Engineer: How does a binder grip a surface where greasy side chains sit among lysines, arginines and glutamates, spread over helix, strands and a loop? That is the problem at this site on a MADS-box domain-containing protein from flowering plants (Mesangiospermae). The binder is a nanobody, and both chains are numbered sequentially, without an antibody scheme.

The target sequence is: MGRGKIEIRRIDNTTSRQVTFSKRRKGLLKKAKELAILCDAEVGLIIFSSTGKLYEFASTRFAASYHLII

The starting nanobody is: QVQLVESGGGSVQAGGSLRLSCAASGNTYLIAIMGWFRQAPGKEREGVAALNTRLGSTYYADSVKGRFTVSLDNAKNTVYLQMNSLKPEDTALYYCAADEWLTPNLDLDEDDYEYWGQGTQVTVSA

The predicted pose of the binder on its target:
Amino acid sequence: MGRGKIEIRRIDNTTSRQVTFSKRRKGLLKKAKELAILCDAEVGLIIFSSTGKLYEFASTRFAASYHLII
Amino acid sequence: QVQLVESGGGSVQAGGSLRLSCAASGNTYLIAIMGWFRQAPGKEREGVAALNTRLGSTYYADSVKGRFTVSLDNAKNTVYLQMNSLKPEDTALYYCAADEWLTPNLDLDEDDYEYWGQGTQVTVSA
């Protein structure tokens, strides 16, 4: 049996959706840090939650560049 | 990995002042927000104050506005909580918290903070 791929579908239960969002957001940060540190990449992340809450992450060099533009 | 260590707790009479310190160590250069939470005996932990380490903006719970001030010393990687006009209801175990996600509309949501200290006790007697 091969590695299973699960269909990505919207989570309808509000509590389950919020828990999954928090877990996936933290996992995304881990991968972004890996790119920035291990690969010397410039990384920026911007997330709006389903309730409109804003989460930002930026590597040091990307953050400096972003602020200069805005 | 980030470690947070609180200090400065103690006992004080109502109306008095205390300053709590939270020293951050480890890979602290990515910390975007820091905050203070507290838990009184038999109660759920609640947010007290938060600070954006990049812009210096702050947010306070209504119960502490005008009495508490959060500040950051970047050179020492230390956040402070100056607590003035202390009341017996401020008695609690105070926790420092931090996270690498920036939430520009700072709020006091525990789920936004990944790193936590072990707490420092504040006791305010009548």
């Amino acid at each position: 049996m091969g590695r299973g791929k699960i269909e990505i579908r919207r989570i309808d239960n509000t509590t389950s959706r919020q828990v999954t969002f928090s877990k996936r957001r933290k996992g995304l940060l881990k991968k972004a840090k890996e790119l920035a540190i291990l690969c010397d990449a410039e990384v920026g992340l911007i997330i709006f939650s389903s309730t409109g809450k804003l989460y930002e992450f930026a590597s040091t060099r990307f953050a400096a560049s972003y602020h200069l533009i805005i | 990995q980030v470690q947070l260590v609180e200090s400065g707790g103690g006992s004080v009479q109502a109306g008095g002042s205390l300053r709590l310190s939270c020293a951050a160590s480890g890979n602290t250069y990515l910390i975007a927000i820091m905050g203070w939470f507290r838990q009184a005996p038999g109660k759920e932990r609640e947010g007290v104050a938060a600070l954006n380490t990049r812009l210096g903006s702050t947010y306070y719970a209504d119960s502490v506005k005008g009495r508490f001030t959060v500040s950051l010393d970047n050179a020492k990687n230390t956040v402070y909580l100056q607590m003035n006009s202390l009341k017996p209801e401020d008695t609690a175990l105070y926790y420092c918290a931090a996270d690498e996600w920036l939430t520009p509309n700072l709020d006091l949501d525990e789920d936004d903070y990944e790193y936590w200290g072990q707490g420092t006790q504040v006791t305010v007697s009548a």

Analyst: Every structure and outcome here is a computed prediction, untested by experiment. Each design is compared with the parent sequence, meaning the best one so far.

Engineer: Is p.Tyr115Pro, in CDR3, a gain-of-affinity substitution?

Analyst: No, it reduces predicted affinity. Binder Tyr115 only grazes target Lys33, yet with proline the model cannot place the nanobody reliably. So small a contact hardly explains that; proline may distort the base of the loop.

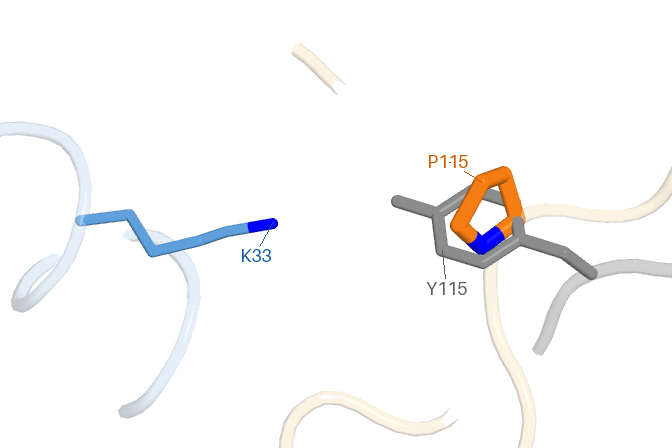
The p.Tyr115Pro substitution near target Lys33, with the old side chain gray, the new one orange and target residues blue. In every panel, a dashed line is a polar contact in that particular model; the description keeps to bonds found in a majority of the models.

Engineer: Where does p.Asp112Glu, also in CDR3, stand relative to the parent sequence?

Analyst: Behind it in predicted binding. Binder Asp112 forms a salt bridge with target Lys53 and a hydrogen bond to target Tyr55. Glutamate keeps the charge but gives no dependable pose, suggesting that side-chain length matters.

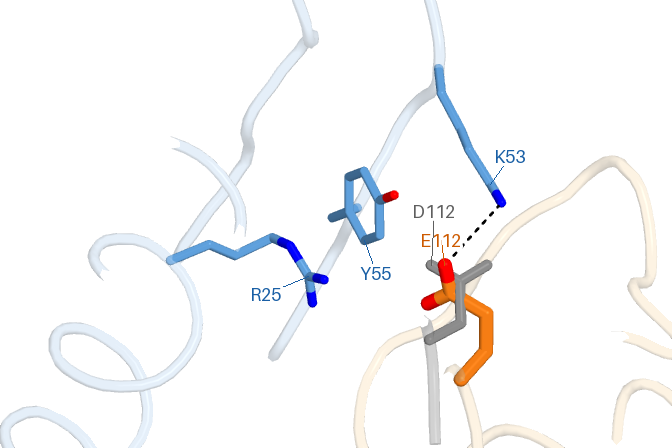
The p.Asp112Glu substitution with target Arg25, Lys53 and Tyr55.

Engineer: Any binding benefit from p.Asp112Leu?

Analyst: None, it's a predicted liability. Leucine is close to aspartate in size but can form neither the salt bridge nor the hydrogen bond, and the docking becomes uncertain. Shape alone seems insufficient.

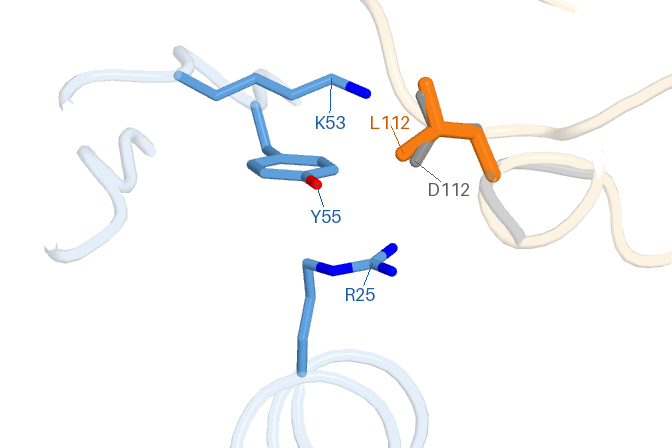
The p.Asp112Leu variant laid onto the parent's pose, with target Arg25, Lys53 and Tyr55.

Engineer: If p.Asp107Ser were made in CDR3, would binding suffer?

Analyst: Yes, it is expected to. Binder Asp107 also pairs with target Lys53, and with short, neutral serine no convincing complex emerges. That lysine appears to favor a cluster of acidic partners.

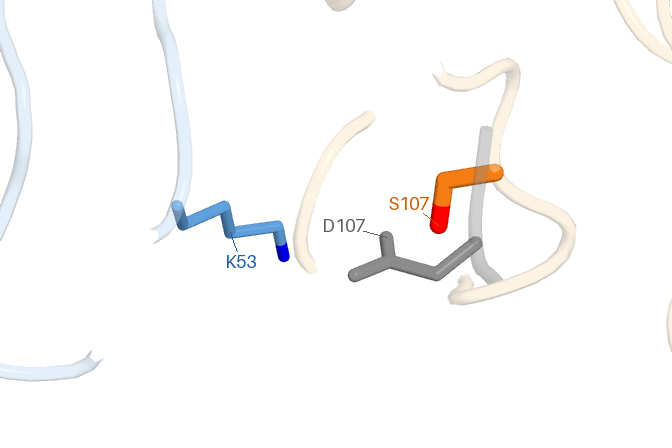
The p.Asp107Ser substitution with target Lys53.

Engineer: Does p.Leu30Tyr, in CDR1, gain affinity?

Analyst: Yes, predicted affinity improves greatly. Binder Leu30 rests against target Lys33 and Phe57. Tyrosine keeps both and reaches target Ser59, while binder Glu100 gains contact with target Leu29. The broad ring probably covers this patch more fully. This design becomes the parent sequence.

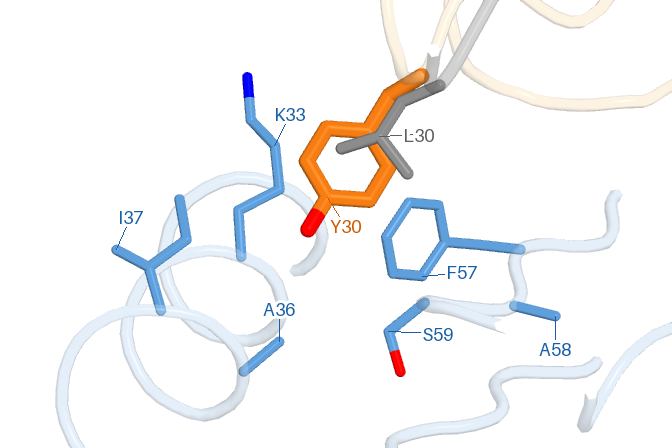
The p.Leu30Tyr substitution among target Lys33, Ala36, Ile37, Phe57, Ala58 and Ser59.

Engineer: How does p.Trp101Ile with p.Leu102Asn, both in CDR3, compare with that parent?

Analyst: It falls behind in the prediction. Binder Trp101 spans a largely hydrophobic patch of target Arg25, Leu29, Leu45, Ile47, Tyr55, Glu56 and Phe57; isoleucine retains only Leu29 and Tyr55. Binder Asn102 keeps leucine's backbone hydrogen bond with target Glu56 and adds another bond to it. Smaller contacts shift both ways elsewhere. Losing the ring is the likelier cost, though this pair cannot separate the effects.

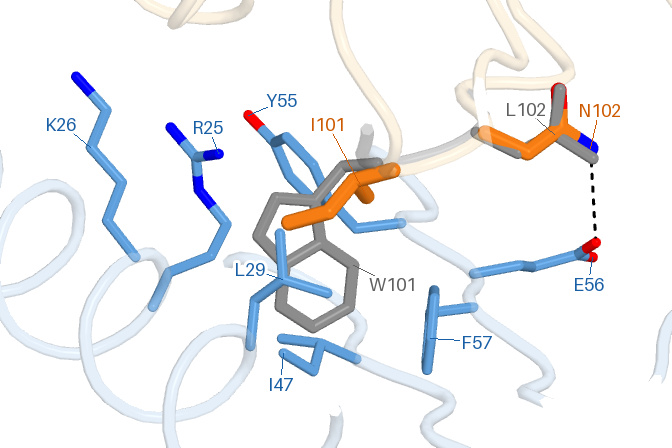
The p.Trp101Ile and p.Leu102Asn substitutions with target Arg25, Leu29, Ile47, Tyr55, Glu56 and Phe57.

Engineer: Any benefit from p.Trp101Met alone?

Analyst: None, modelled binding weakens. Methionine reaches target Arg25, Leu29 and Tyr55 but gives up Leu45, Ile47, Glu56 and Phe57. A flexible hydrophobic chain apparently cannot replace the wide, flat indole.

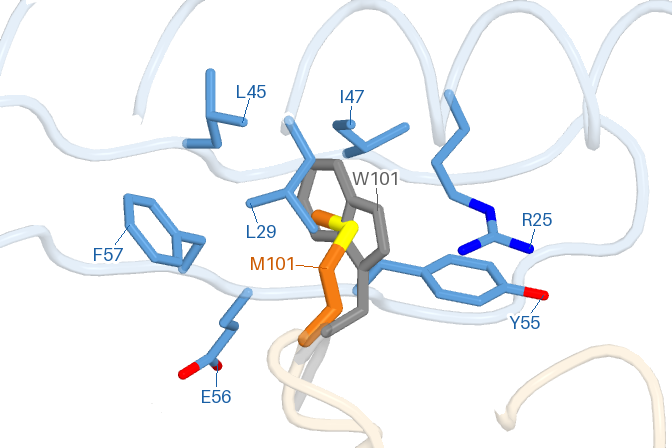
The p.Trp101Met substitution with target Arg25, Leu29, Leu45, Ile47, Tyr55, Glu56 and Phe57.

Engineer: Would binding suffer with p.Pro104Lys, further along CDR3?

Analyst: Yes, the prediction is that it would. Binder Pro104 lies against target Leu54 and Glu56. Lysine stays on Leu54 and adds a backbone hydrogen bond there, but loses Glu56 despite its opposite charge. Binder Leu102 also loses its packing against Glu56, so proline's rigidity may hold this stretch in place.

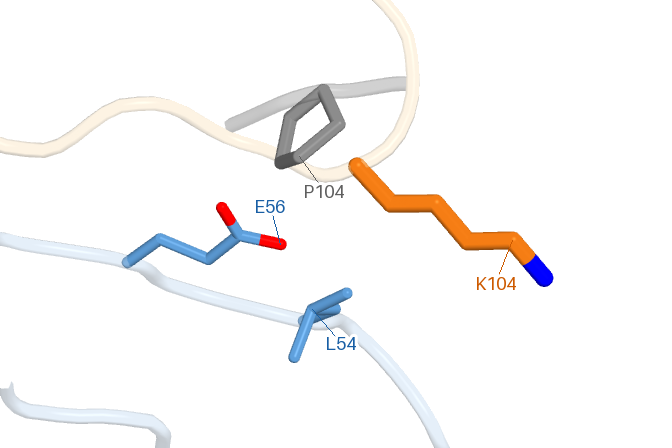
The p.Pro104Lys substitution with target Leu54 and Glu56.

Engineer: Is p.Tyr30Asp a gain-of-affinity substitution?

Analyst: No, it sharply reduces predicted affinity. Aspartate forms a salt bridge with target Lys33 but abandons the ring's packing against Lys33, Phe57 and Ser59. Taken with the leucine result, this suggests that covering the patch is worth more than pairing charges.

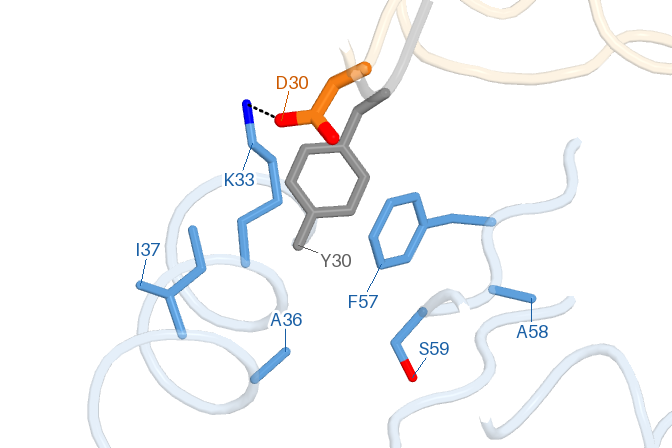
The p.Tyr30Asp substitution among target Lys33, Ala36, Ile37, Phe57, Ala58 and Ser59.

Engineer: Where does p.Leu102Lys with p.Asp112Lys stand?

Analyst: Far behind the parent sequence in predicted binding. No trustworthy pose remains to show binder residue 102 beside target Glu56, or residue 112 beside target Lys53 and Tyr55. Putting a positive charge next to Lys53 is a plausible cause, but either substitution could contribute.

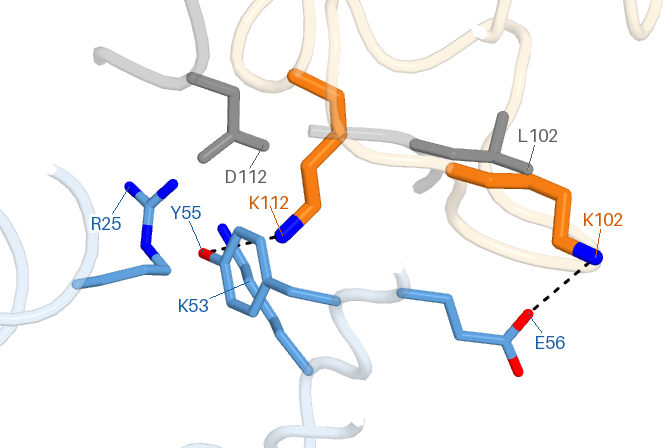
The p.Leu102Lys and p.Asp112Lys substitutions with target Arg25, Lys53, Tyr55 and Glu56.

Engineer: Any benefit from p.Leu102Phe with p.Asp112Ala?

Analyst: None, the pair is a computed liability. Binder Phe102 preserves the backbone bond and packing with target Glu56, whereas binder Ala112 makes no lasting contact, and binder Asp107 loses its bridge to target Lys53. A new bond from binder Arg54 to the backbone of target Ala58 does not compensate. The contacts point toward the alanine without isolating it.

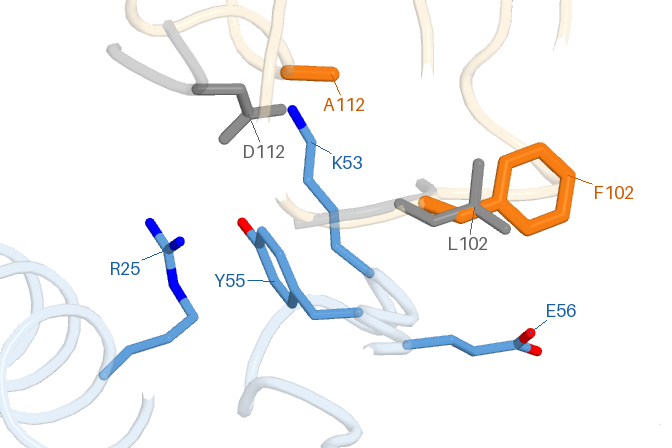
The p.Leu102Phe and p.Asp112Ala substitutions with target Arg25, Lys53, Tyr55 and Glu56.

Engineer: If p.Leu102Pro were made, would binding suffer?

Analyst: Yes, severely, according to the model, which no longer settles on a pose. Binder Leu102 hydrogen bonds to target Glu56 backbone to backbone. Proline lacks an amide hydrogen and restricts the chain, so it probably disrupts that pairing with the target's strand.

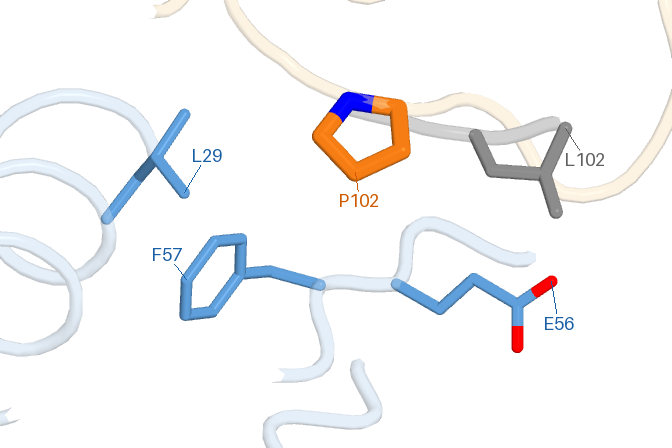
The p.Leu102Pro substitution with target Leu29, Glu56 and Phe57.

Engineer: Does p.Thr103Ile, the next CDR3 position, gain affinity?

Analyst: Yes, predicted affinity improves. In the parent, binder Thr103 touches target Tyr55; isoleucine contacts target Lys53 as well. It keeps threonine's branching while adding nonpolar surface, which likely suits the aromatic ring and lysine's hydrocarbon stem. The parent sequence now carries Tyr30 and Ile103.

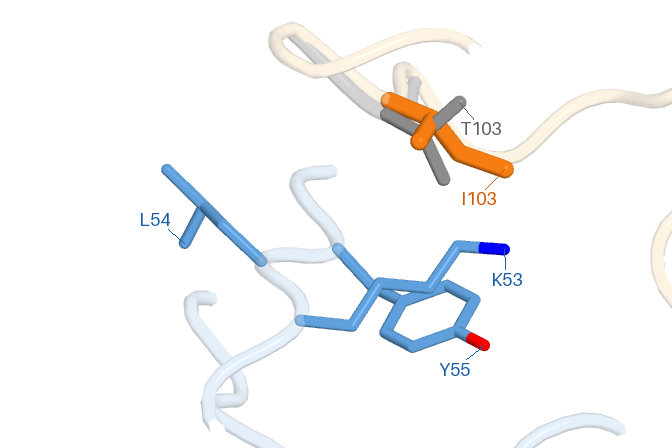
The p.Thr103Ile substitution with target Lys53, Leu54 and Tyr55.

Engineer: Where does p.Asp112Trp stand against this parent?

Analyst: Far behind in predicted binding. Here binder Asp112 bridges target Arg25 as well as Lys53, and hydrogen bonds to Tyr55. Tryptophan leans on Lys53 and Tyr55 but makes none of those polar bonds. Binder Ile103 loses Lys53, and binder Glu100 loses packing against target Leu29 and Lys33. Bulk seems a poor replacement for a well-placed carboxylate.

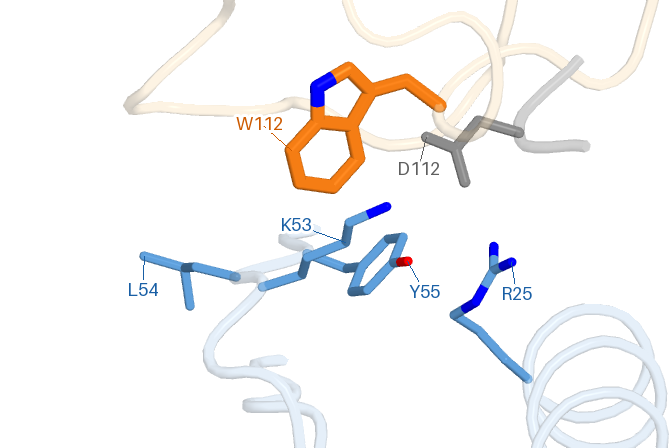
The p.Asp112Trp substitution with target Arg25, Lys53, Leu54 and Tyr55.

Engineer: Any benefit from p.Leu102Asn with p.Asp111Met, both in CDR3?

Analyst: Yes, a predicted benefit. Binder Asn102 keeps the backbone pairing with target Glu56 and adds a hydrogen bond to that residue. Binder Asp111 only skims target Ser22, Arg25 and Lys26, whereas methionine nestles against Gln18 and Val19 on the helix, with a backbone hydrogen bond to Ser22. In CDR1, binder Tyr29 and Tyr30 gain bonds to the backbone of target Arg61 and Ser59, respectively. Neither substitution can take sole credit, and both enter the parent sequence.

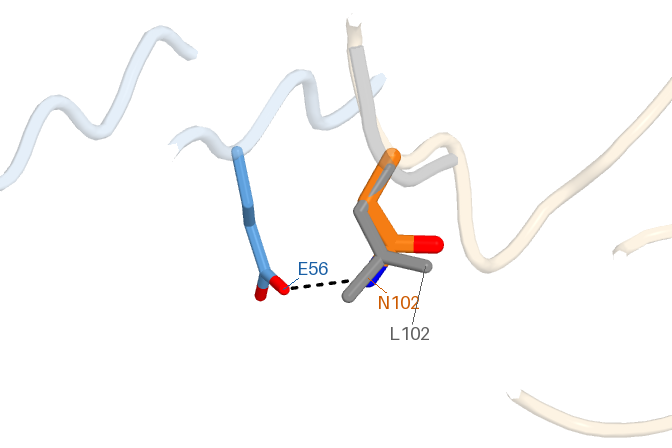
The p.Leu102Asn substitution with target Glu56.

Engineer: Would binding suffer with p.Ile31Asp in CDR1 and p.Asp109Trp in CDR3?

Analyst: Yes, the predicted loss is large, and the binder's placement becomes unreliable. In the parent, binder Ile31 just brushes target Arg61, and binder Asp109 is only marginally in contact with target Lys53. Those contacts don't explain the result. Altered loop shape or lost negative charge near Lys53 might.

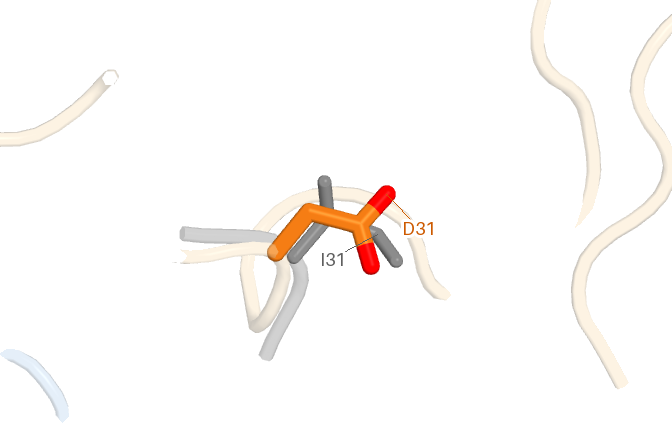
The p.Ile31Asp substitution, with the variant laid onto the parent's pose and no target residue close enough to draw.

Engineer: Is p.Trp101Val a gain-of-affinity substitution?

Analyst: No, predicted affinity drops steeply. Valine touches target Leu29, Tyr55 and Glu56 but loses Arg25, Leu45, Ile47 and Phe57, and binder Tyr30 slips off target Lys33. Like methionine and isoleucine, it appears too small to fill the site.

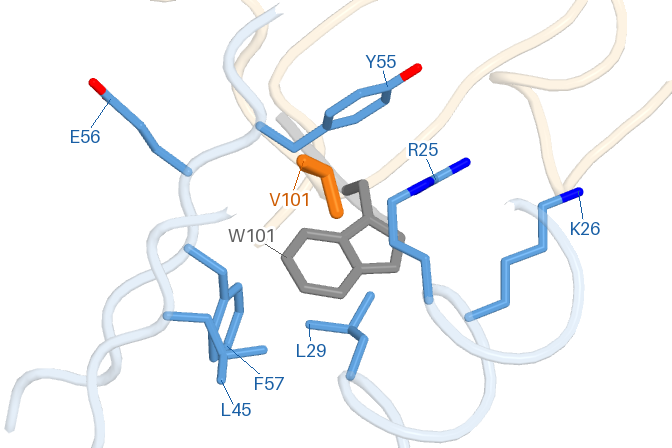
The p.Trp101Val substitution with target Arg25, Lys26, Leu29, Leu45, Tyr55, Glu56 and Phe57.

Engineer: Where does p.Arg54Gln in CDR2, with p.Tyr113Trp in CDR3, stand?

Analyst: About level with the parent sequence in predicted binding, so the parent stays. Binder Arg54 lies against target Arg61 despite their like charges. Glutamine removes that repulsion but also most of the contact, and binder Tyr29 loses its bond to the Arg61 backbone. Either ring at binder position 113 only grazes target Lys26. The effects may be small or may cancel.

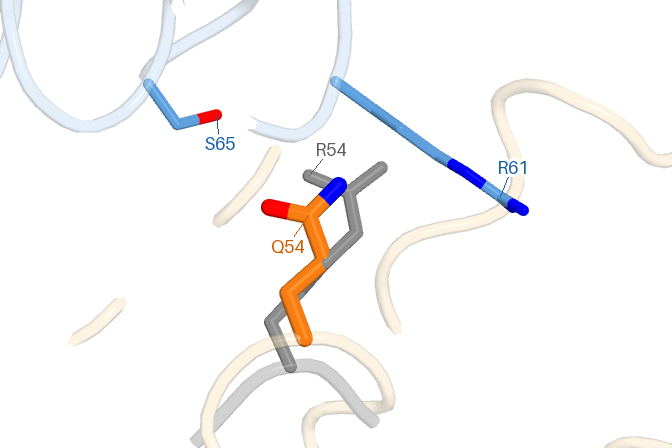
The p.Arg54Gln substitution with target Arg61 and Ser65.

Engineer: Which design comes out best overall?

Analyst: The one carrying p.Leu30Tyr, p.Leu102Asn, p.Thr103Ile and p.Asp111Met. It is predicted to bind far better than the starting nanobody, with a confidently modelled interface.

Its sequence is: QVQLVESGGGSVQAGGSLRLSCAASGNTYYIAIMGWFRQAPGKEREGVAALNTRLGSTYYADSVKGRFTVSLDNAKNTVYLQMNSLKPEDTALYYCAADEWNIPNLDLDEMDYEYWGQGTQVTVSA

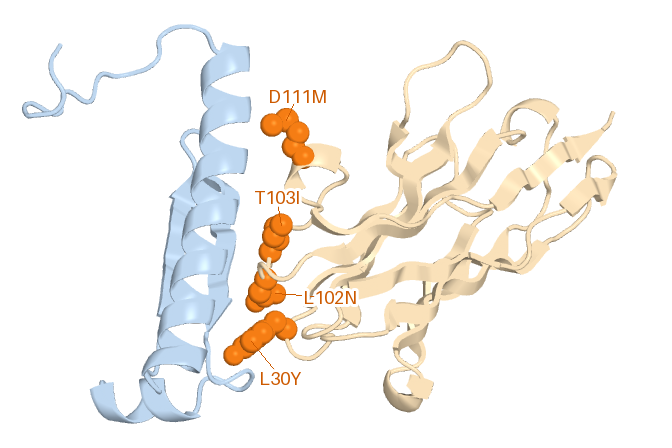
The whole final complex, with the target pale blue, the binder pale orange and side chains that differ from the start as orange spheres.

Engineer: So what does this target want from a binder?

Analyst: The predictions favor large aromatics on its hydrophobic surface: binder Trp101 across target Leu29, Leu45, Ile47, Tyr55 and Phe57, and binder Tyr30 over target Lys33, Phe57 and Ser59. Along the target's strand, they favor a binder residue 102 that can pair its backbone with Glu56, followed by nonpolar Ile103 and rigid Pro104. Asn102 and Met111, which reaches the target's helix, are supported only as a pair.

The target's basic residues call for acids, with binder Asp107 at Lys53, binder Asp112 at Arg25, Lys53 and Tyr55, and binder Glu100 at Lys33, though that glutamate is never varied. In the binder, the predictions argue against shrinking Trp101, trading the ring at 30 for a charge, placing proline at 102 or 115, neutralizing Asp107, or replacing Asp112, even with glutamate.